Reading a nanobody interface on a HicA toxin

The surface this nanobody covers spans beta strands, their neighbouring loops and a helix, and mixes hydrophobic with charged side chains. It belongs to a bacterial addiction module toxin of the HicA family. All structures and binding changes here are computed, with a model judging each variant's interface, and none is measured.

Target: MSPWPSVKARRLMAALLKLGWTIKRQSGSHKVLARDGWAEVVFAFHDGDEVGPKMLARLARHTGLTPEDL

Starting nanobody: QVQLVESGGGVVQPGRSLRLSCAASGSISSISLIGWYRQAPGKQRELVASILLIYGDINYADSVKGRFTISRDNSKNTMYLQMNSLKPEDTAVYYCYANEPERVGGLAGPGDDYWGQGTQVTVSS

Modelled complex:
Amino acid sequence: MSPWPSVKARRLMAALLKLGWTIKRQSGSHKVLARDGWAEVVFAFHDGDEVGPKMLARLARHTGLTPEDL
Amino acid sequence: QVQLVESGGGVVQPGRSLRLSCAASGSISSISLIGWYRQAPGKQRELVASILLIYGDINYADSVKGRFTISRDNSKNTMYLQMNSLKPEDTAVYYCYANEPERVGGLAGPGDDYWGQGTQVTVSS
Repeated sequence: MSPWPSVKARRLMAALLKLGWTIKRQSGSHKVLARDGWAEVVFAFHDGDEVGPKMLARLARHTGLTPEDL
Repeated sequence: QVQLVESGGGVVQPGRSLRLSCAASGSISSISLIGWYRQAPGKQRELVASILLIYGDINYADSVKGRFTISRDNSKNTMYLQMNSLKPEDTAVYYCYANEPERVGGLAGPGDDYWGQGTQVTVSS
């Protein structure tokens, strides 16, 4: 059972920025996120998109995000 | 499905060089990020170097900057890690890594991880 809720993509992005990720590059709906010691992450979304539990769990593994960060 | 096979590991003296290779096969056209991780005994696996393929962005761990160079030969579906000025602290199993992105609805993000079996690098006098 995933502890992850669904959240707005904008809220997710705010949490990643607070965690220390930066937007290195942006093209259309695609953002390249970077953080020292981590492989770069591409995340693509449109304004207003909801990000569901499965995508959140995958992003968490690649970014260090926890449910408490949301 | 992606298969990754590393080669080029060995035992070398400090200050010497090695070049690791990673051959990729299978459904590789959708891979978005490739790179190298390493794991020393008793330590967590750590990123060494990566390439974000669509943009060519290269990222290195601070501990290897200036000594290691990641590169790719698209004609051979092969990635390389040139390791110069090797130190005992570089001793580890080195793993080739690839990520295939996942699309869910209108969203895209990190997807399946692929790992090689690892190649041992030992730097000792």

Numbering runs sequentially along each chain, without an antibody scheme. Mutations are always in the binder, and each variant is built on and compared with the current lead, initially the starting design.

Q: What does p.Ala108Val do in CDR3?

A: It is predicted to boost binding and becomes the current lead. Val108 keeps the backbone hydrogen bond to target Ala44 and also nestles against that residue, while binder Leu107 gains target Met55. Closer hydrophobic packing probably helps.

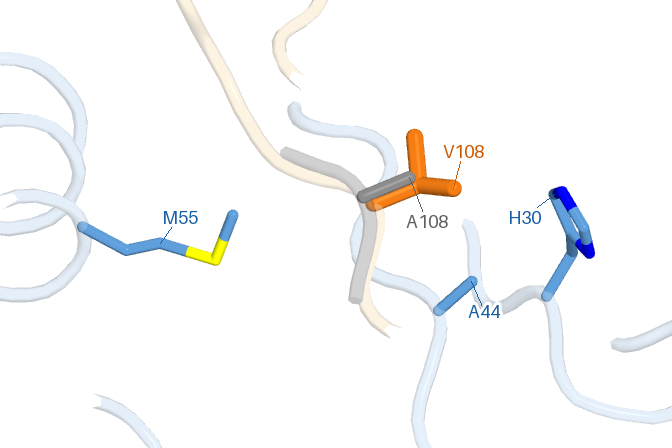
p.Ala108Val near target His30, Ala44 and Met55, with the old side chain gray, the new orange and the target blue. Only one of the repeated predictions is pictured each time, with dashes for its possible hydrogen bonds; some don't hold up in repeat predictions, and the text doesn't count them.

Q: How does p.Asn59Asp/p.Arg103Tyr/p.Leu107Phe fare?

A: It is expected to be a much weaker binder. In CDR2, Asp59 loses a hydrogen bond to the target's Trp38 backbone and sits near its like-charged Glu40. In CDR3, Phe107 trades target Asp49 for Phe43, and position 103 has no lasting contact before or after.

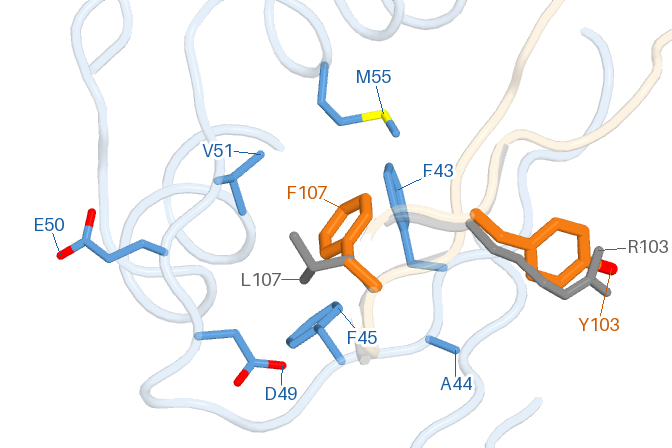
p.Leu107Phe and p.Arg103Tyr with target Phe43, Phe45, Val51 and Met55.

Q: What about just p.Asn59Asp/p.Leu107Phe?

A: This is a poorer predicted binder. Phe107 reaches further, to target Ala9, Leu12 and Leu59, but Asp59 again gives up its hydrogen bond and faces Glu40. Wider hydrophobic contact does not guarantee a gain.

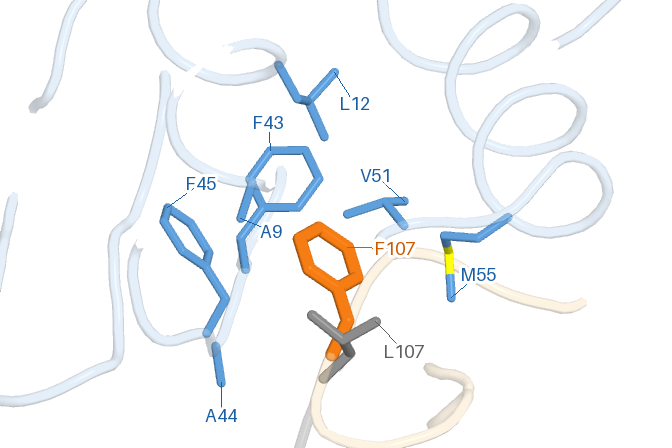
p.Leu107Phe with target Ala9, Leu12, Phe43 and Phe45.

Q: And p.Arg103Tyr/p.Leu107Phe?

A: The pair is predicted to bind far worse. Phe107 lies against target Phe43, Phe45, Val51 and Met55, and Tyr103 makes no stable contact. These contacts do not explain so large a drop.

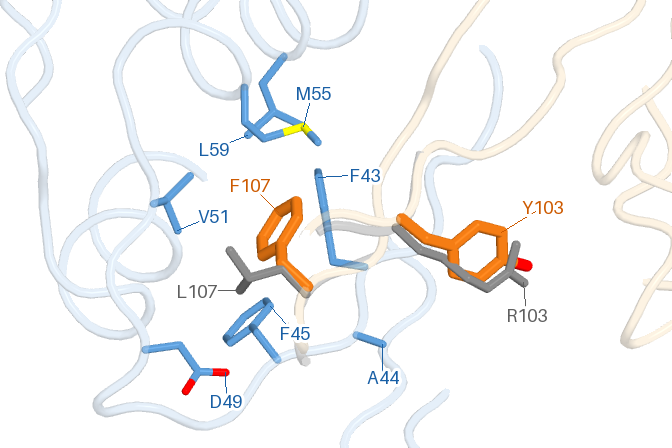
p.Leu107Phe and p.Arg103Tyr with target Phe43, Phe45 and Met55.

Q: What happens with p.Asn59Asp/p.Arg103Tyr?

A: It is predicted to diminish binding. Tyr103 again finds no partner, and Asp59 exchanges the bond to target Trp38 for likely repulsion from Glu40. Aspartate lacks asparagine's amide donor, which may matter in this pose.

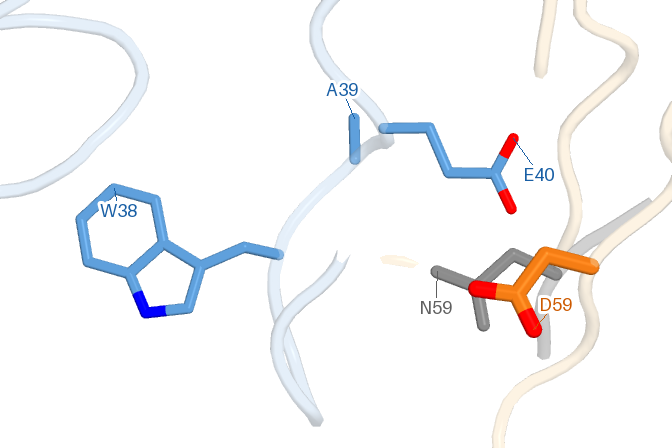
p.Asn59Asp with target Trp38, Ala39 and Glu40.

Q: How does CDR3 take p.Asn99Gln/p.Val108Lys?

A: The variant is a much poorer predicted binder. Asn99 hydrogen-bonds to target His62, whereas the longer Gln99 only grazes His62 and Glu40. Lys108 keeps valine's contacts with target Ala44 but finds no charge partner, and binder Leu107 loses Met55. Either mutation could be responsible.

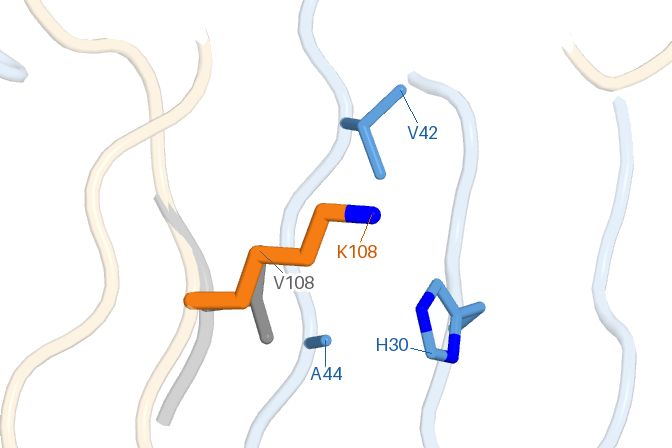
p.Val108Lys with target His30, Val42 and Ala44.

Q: What comes of p.Asn99Ala/p.Leu107Phe?

A: It is expected to be a stronger binder and becomes the current lead. Ala99 gives up the bond to target His62, and the pose shifts. Phe107 keeps target Phe45 but leaves Asp49, Val51 and Met55 for Val41, Leu59, His62 and Thr63, a largely hydrophobic patch suited to a ring. Binder Ile58 gains a backbone hydrogen bond to target Lys24. Shrinking residue 99 may permit this seating, though neither mutation is tested alone.

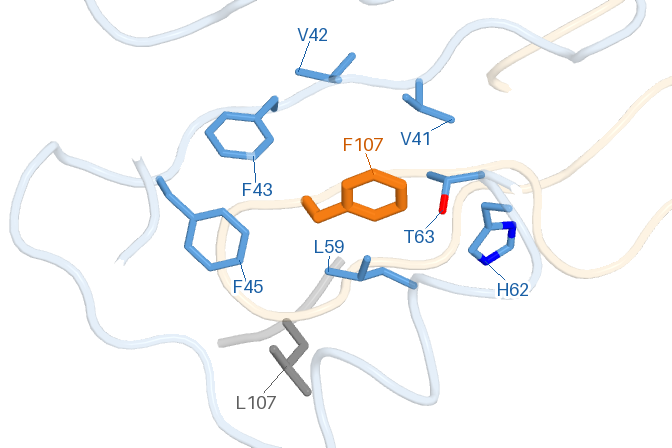
p.Leu107Phe with target Val41, Phe45, Leu59 and His62, the old binder laid onto the new pose.

Q: What does p.Pro101Asn/p.Val104Thr/p.Val108Lys do in CDR3?

A: It is predicted to diminish binding sharply. Position 101 has no persistent contact either way, and polar Thr104 loses valine's hold on target Met55 and Arg58. The pose moves, with Lys108 switching its backbone bond from target Val42 to Ala44 and forming a salt bridge with Asp49. CDR2 loses its bonds to target Lys24, and the new bridge apparently cannot compensate.

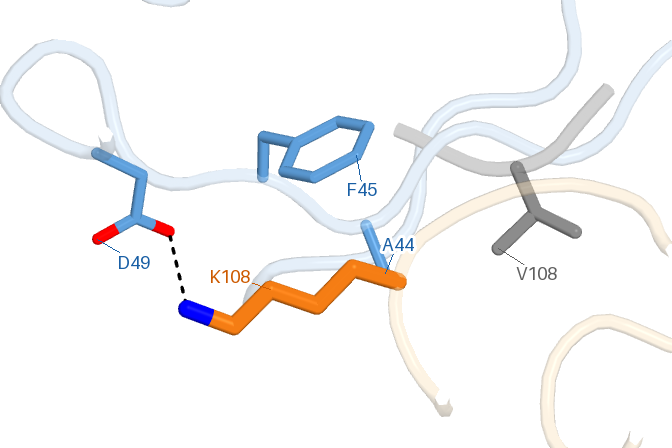
p.Val108Lys with target Ala44, Phe45 and Asp49, the old binder laid onto the new pose.

Q: How does p.Asp57Ser/p.Asn59Asp/p.Arg103Tyr compare?

A: It is a better predicted binder and becomes the current lead. Asp57 bridges to target Lys24 and Arg25 but lies near acidic Glu40; neutral Ser57 hydrogen-bonds to Glu40 instead. Asp59, though still near Glu40, takes over the Lys24 salt bridge, and Tyr103 retains a backbone bond to target Arg58. The last two mutations were predicted to hurt earlier, so the shifted pose and relocated charge probably change their effect.

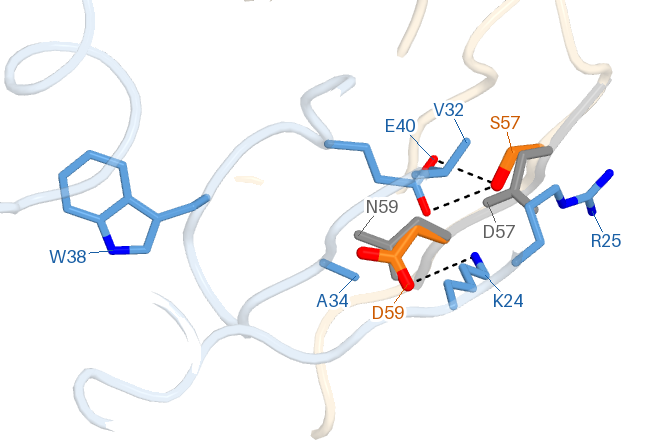
p.Asp57Ser and p.Asn59Asp with target Lys24, Arg25 and Glu40.

Q: What is the effect of p.Gly106Ile in CDR3?

A: Binding is predicted to be far worse, and the model cannot place the binder reliably. Gly106 makes backbone hydrogen bonds with target Ala44 and Phe45. A branched side chain may crowd this close approach or forbid the required backbone shape.

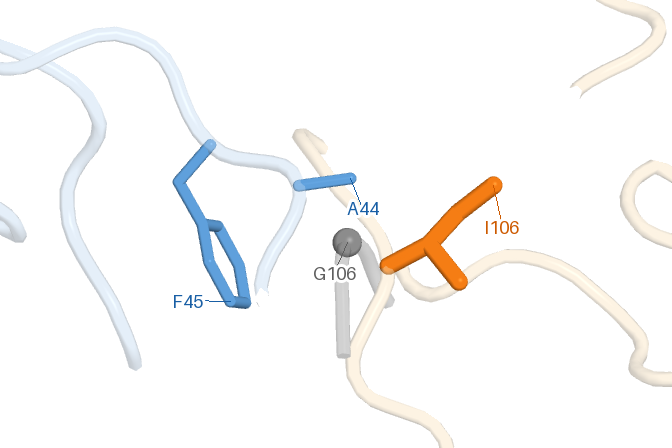
p.Gly106Ile with target Ala44 and Phe45.

Q: How does CDR2 respond to p.Tyr55Arg/p.Ser57Ile/p.Asp59Lys?

A: The variant is expected to be a far weaker binder, with no dependable pose. In the current lead, Tyr55 hydrogen-bonds to target Arg25 and His30 and covers Val32 and Val42. That ring goes, along with Ser57's hydroxyl and Asp59's negative charge. Adding cations near target Lys24 and Arg25 plausibly brings repulsion too.

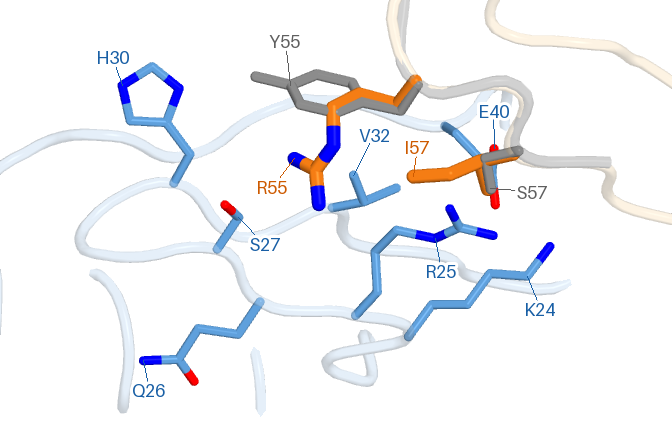
p.Tyr55Arg and p.Ser57Ile with target Lys24, Arg25, His30 and Glu40, the variant laid onto the earlier pose.

Q: What about p.Tyr55Trp/p.Asp59Gly/p.Pro110Glu?

A: It is a far poorer predicted binder, and its placement is uncertain. Trp55 is bulkier than the tyrosine beside target His30, Gly59 cannot bridge to Lys24, and Glu110 replaces a CDR3 proline resting against His62. Their shares of the loss cannot be separated.

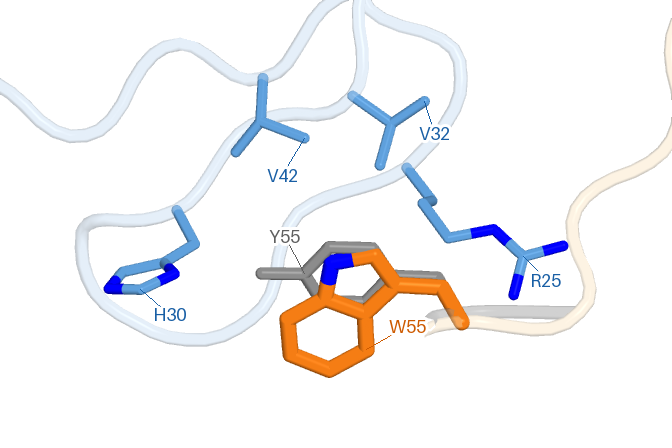
p.Tyr55Trp with target Arg25, His30, Val32 and Val42, the variant laid onto the earlier pose.

Q: What does p.Ser57Gln do alone?

A: It is predicted to bind much worse, with no trustworthy pose. Glutamine can donate hydrogen bonds, but may be too long for the space where serine meets target Glu40.

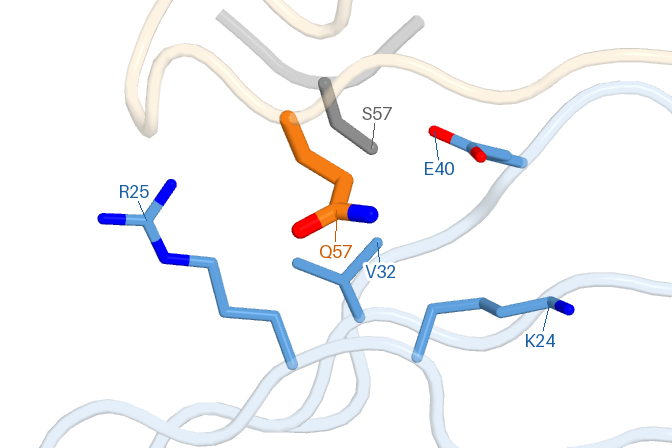
p.Ser57Gln with target Lys24, Arg25, Val32 and Glu40.

Q: And p.Ser57Thr/p.Asp59Tyr/p.Tyr103Ile?

A: Predicted binding is about unchanged, so the current lead stays. Thr57 preserves the bond to target Glu40 and also touches Lys24, Arg25 and Val32. Tyr59 trades the Lys24 salt bridge for hydrogen bonds to target Asp36 and the Gly37 backbone. Ile103 keeps the bond to target Arg58, as a backbone interaction can.

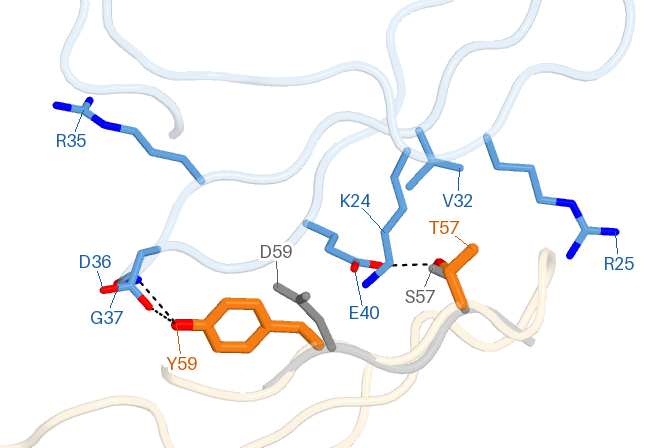
p.Asp59Tyr and p.Ser57Thr with target Lys24, Asp36, Gly37 and Glu40.

Q: How does p.Pro110Asn fare?

A: It is predicted to diminish binding greatly, leaving the pose unresolved. Pro110 leans against target His62 and hydrogen-bonds to it through the backbone. Its rigid ring probably also shapes CDR3 in a way asparagine cannot.

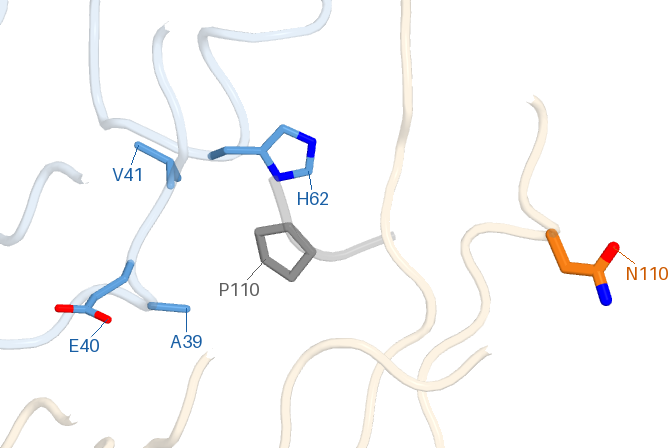
p.Pro110Asn with target Val41 and His62, the variant laid onto the earlier pose.

Q: What happens with p.Ser57Lys?

A: It is expected to be a much weaker binder, again without a credible pose. Lysine could in principle pair with serine's partner, target Glu40, but it is long and brings positive charge near Lys24 and Arg25. As with glutamine, size may be the obstacle.

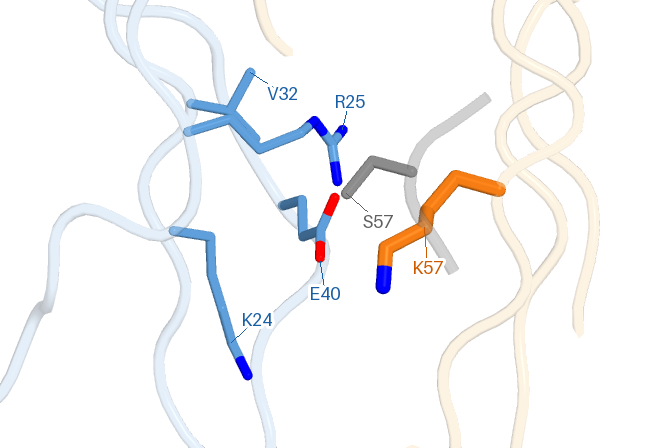
p.Ser57Lys with target Lys24, Arg25, Val32 and Glu40.

The best design overall carries p.Asp57Ser/p.Asn59Asp/p.Asn99Ala/p.Arg103Tyr/p.Leu107Phe/p.Ala108Val. It is predicted to bind far better than the start, with a confidently modelled interface.

Final nanobody: QVQLVESGGGVVQPGRSLRLSCAASGSISSISLIGWYRQAPGKQRELVASILLIYGSIDYADSVKGRFTISRDNSKNTMYLQMNSLKPEDTAVYYCYAAEPEYVGGFVGPGDDYWGQGTQVTVSS

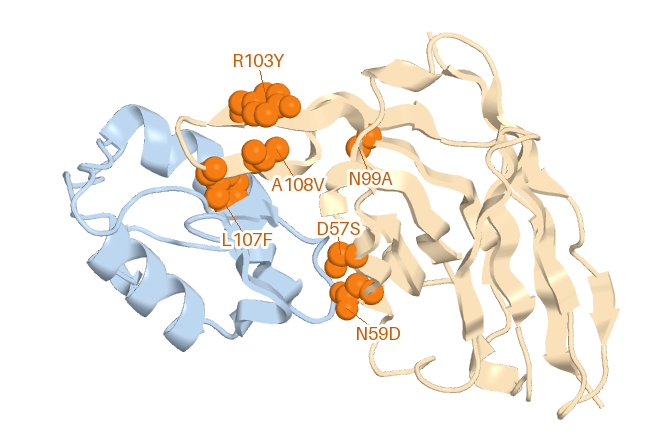
The whole final complex, with the target pale blue, the binder pale orange and side chains that differ from the start as orange spheres.

So what does this target want? In CDR3, the predictions favor Gly106 and Val108 making backbone bonds along target Val42 to Phe45, and Pro110 against target His62. They favor Phe107 in the patch around target Val41, Phe45 and Leu59, at least when paired with a small Ala99. Binder Val104 covers target Met55, and Glu102, never varied, bridges to Arg58 and Arg61.

In CDR2, they favor keeping Tyr55 over target Val32 and Val42, and a small hydroxyl side chain at 57 facing Glu40. In the final pose, position 59 appears to accept either an aspartate for target Lys24 or a tyrosine for Asp36. They argue against long side chains at 57, bulk at 106 and replacing Pro110, and, less directly, against lysine at 108 or added cations facing target Lys24 and Arg25.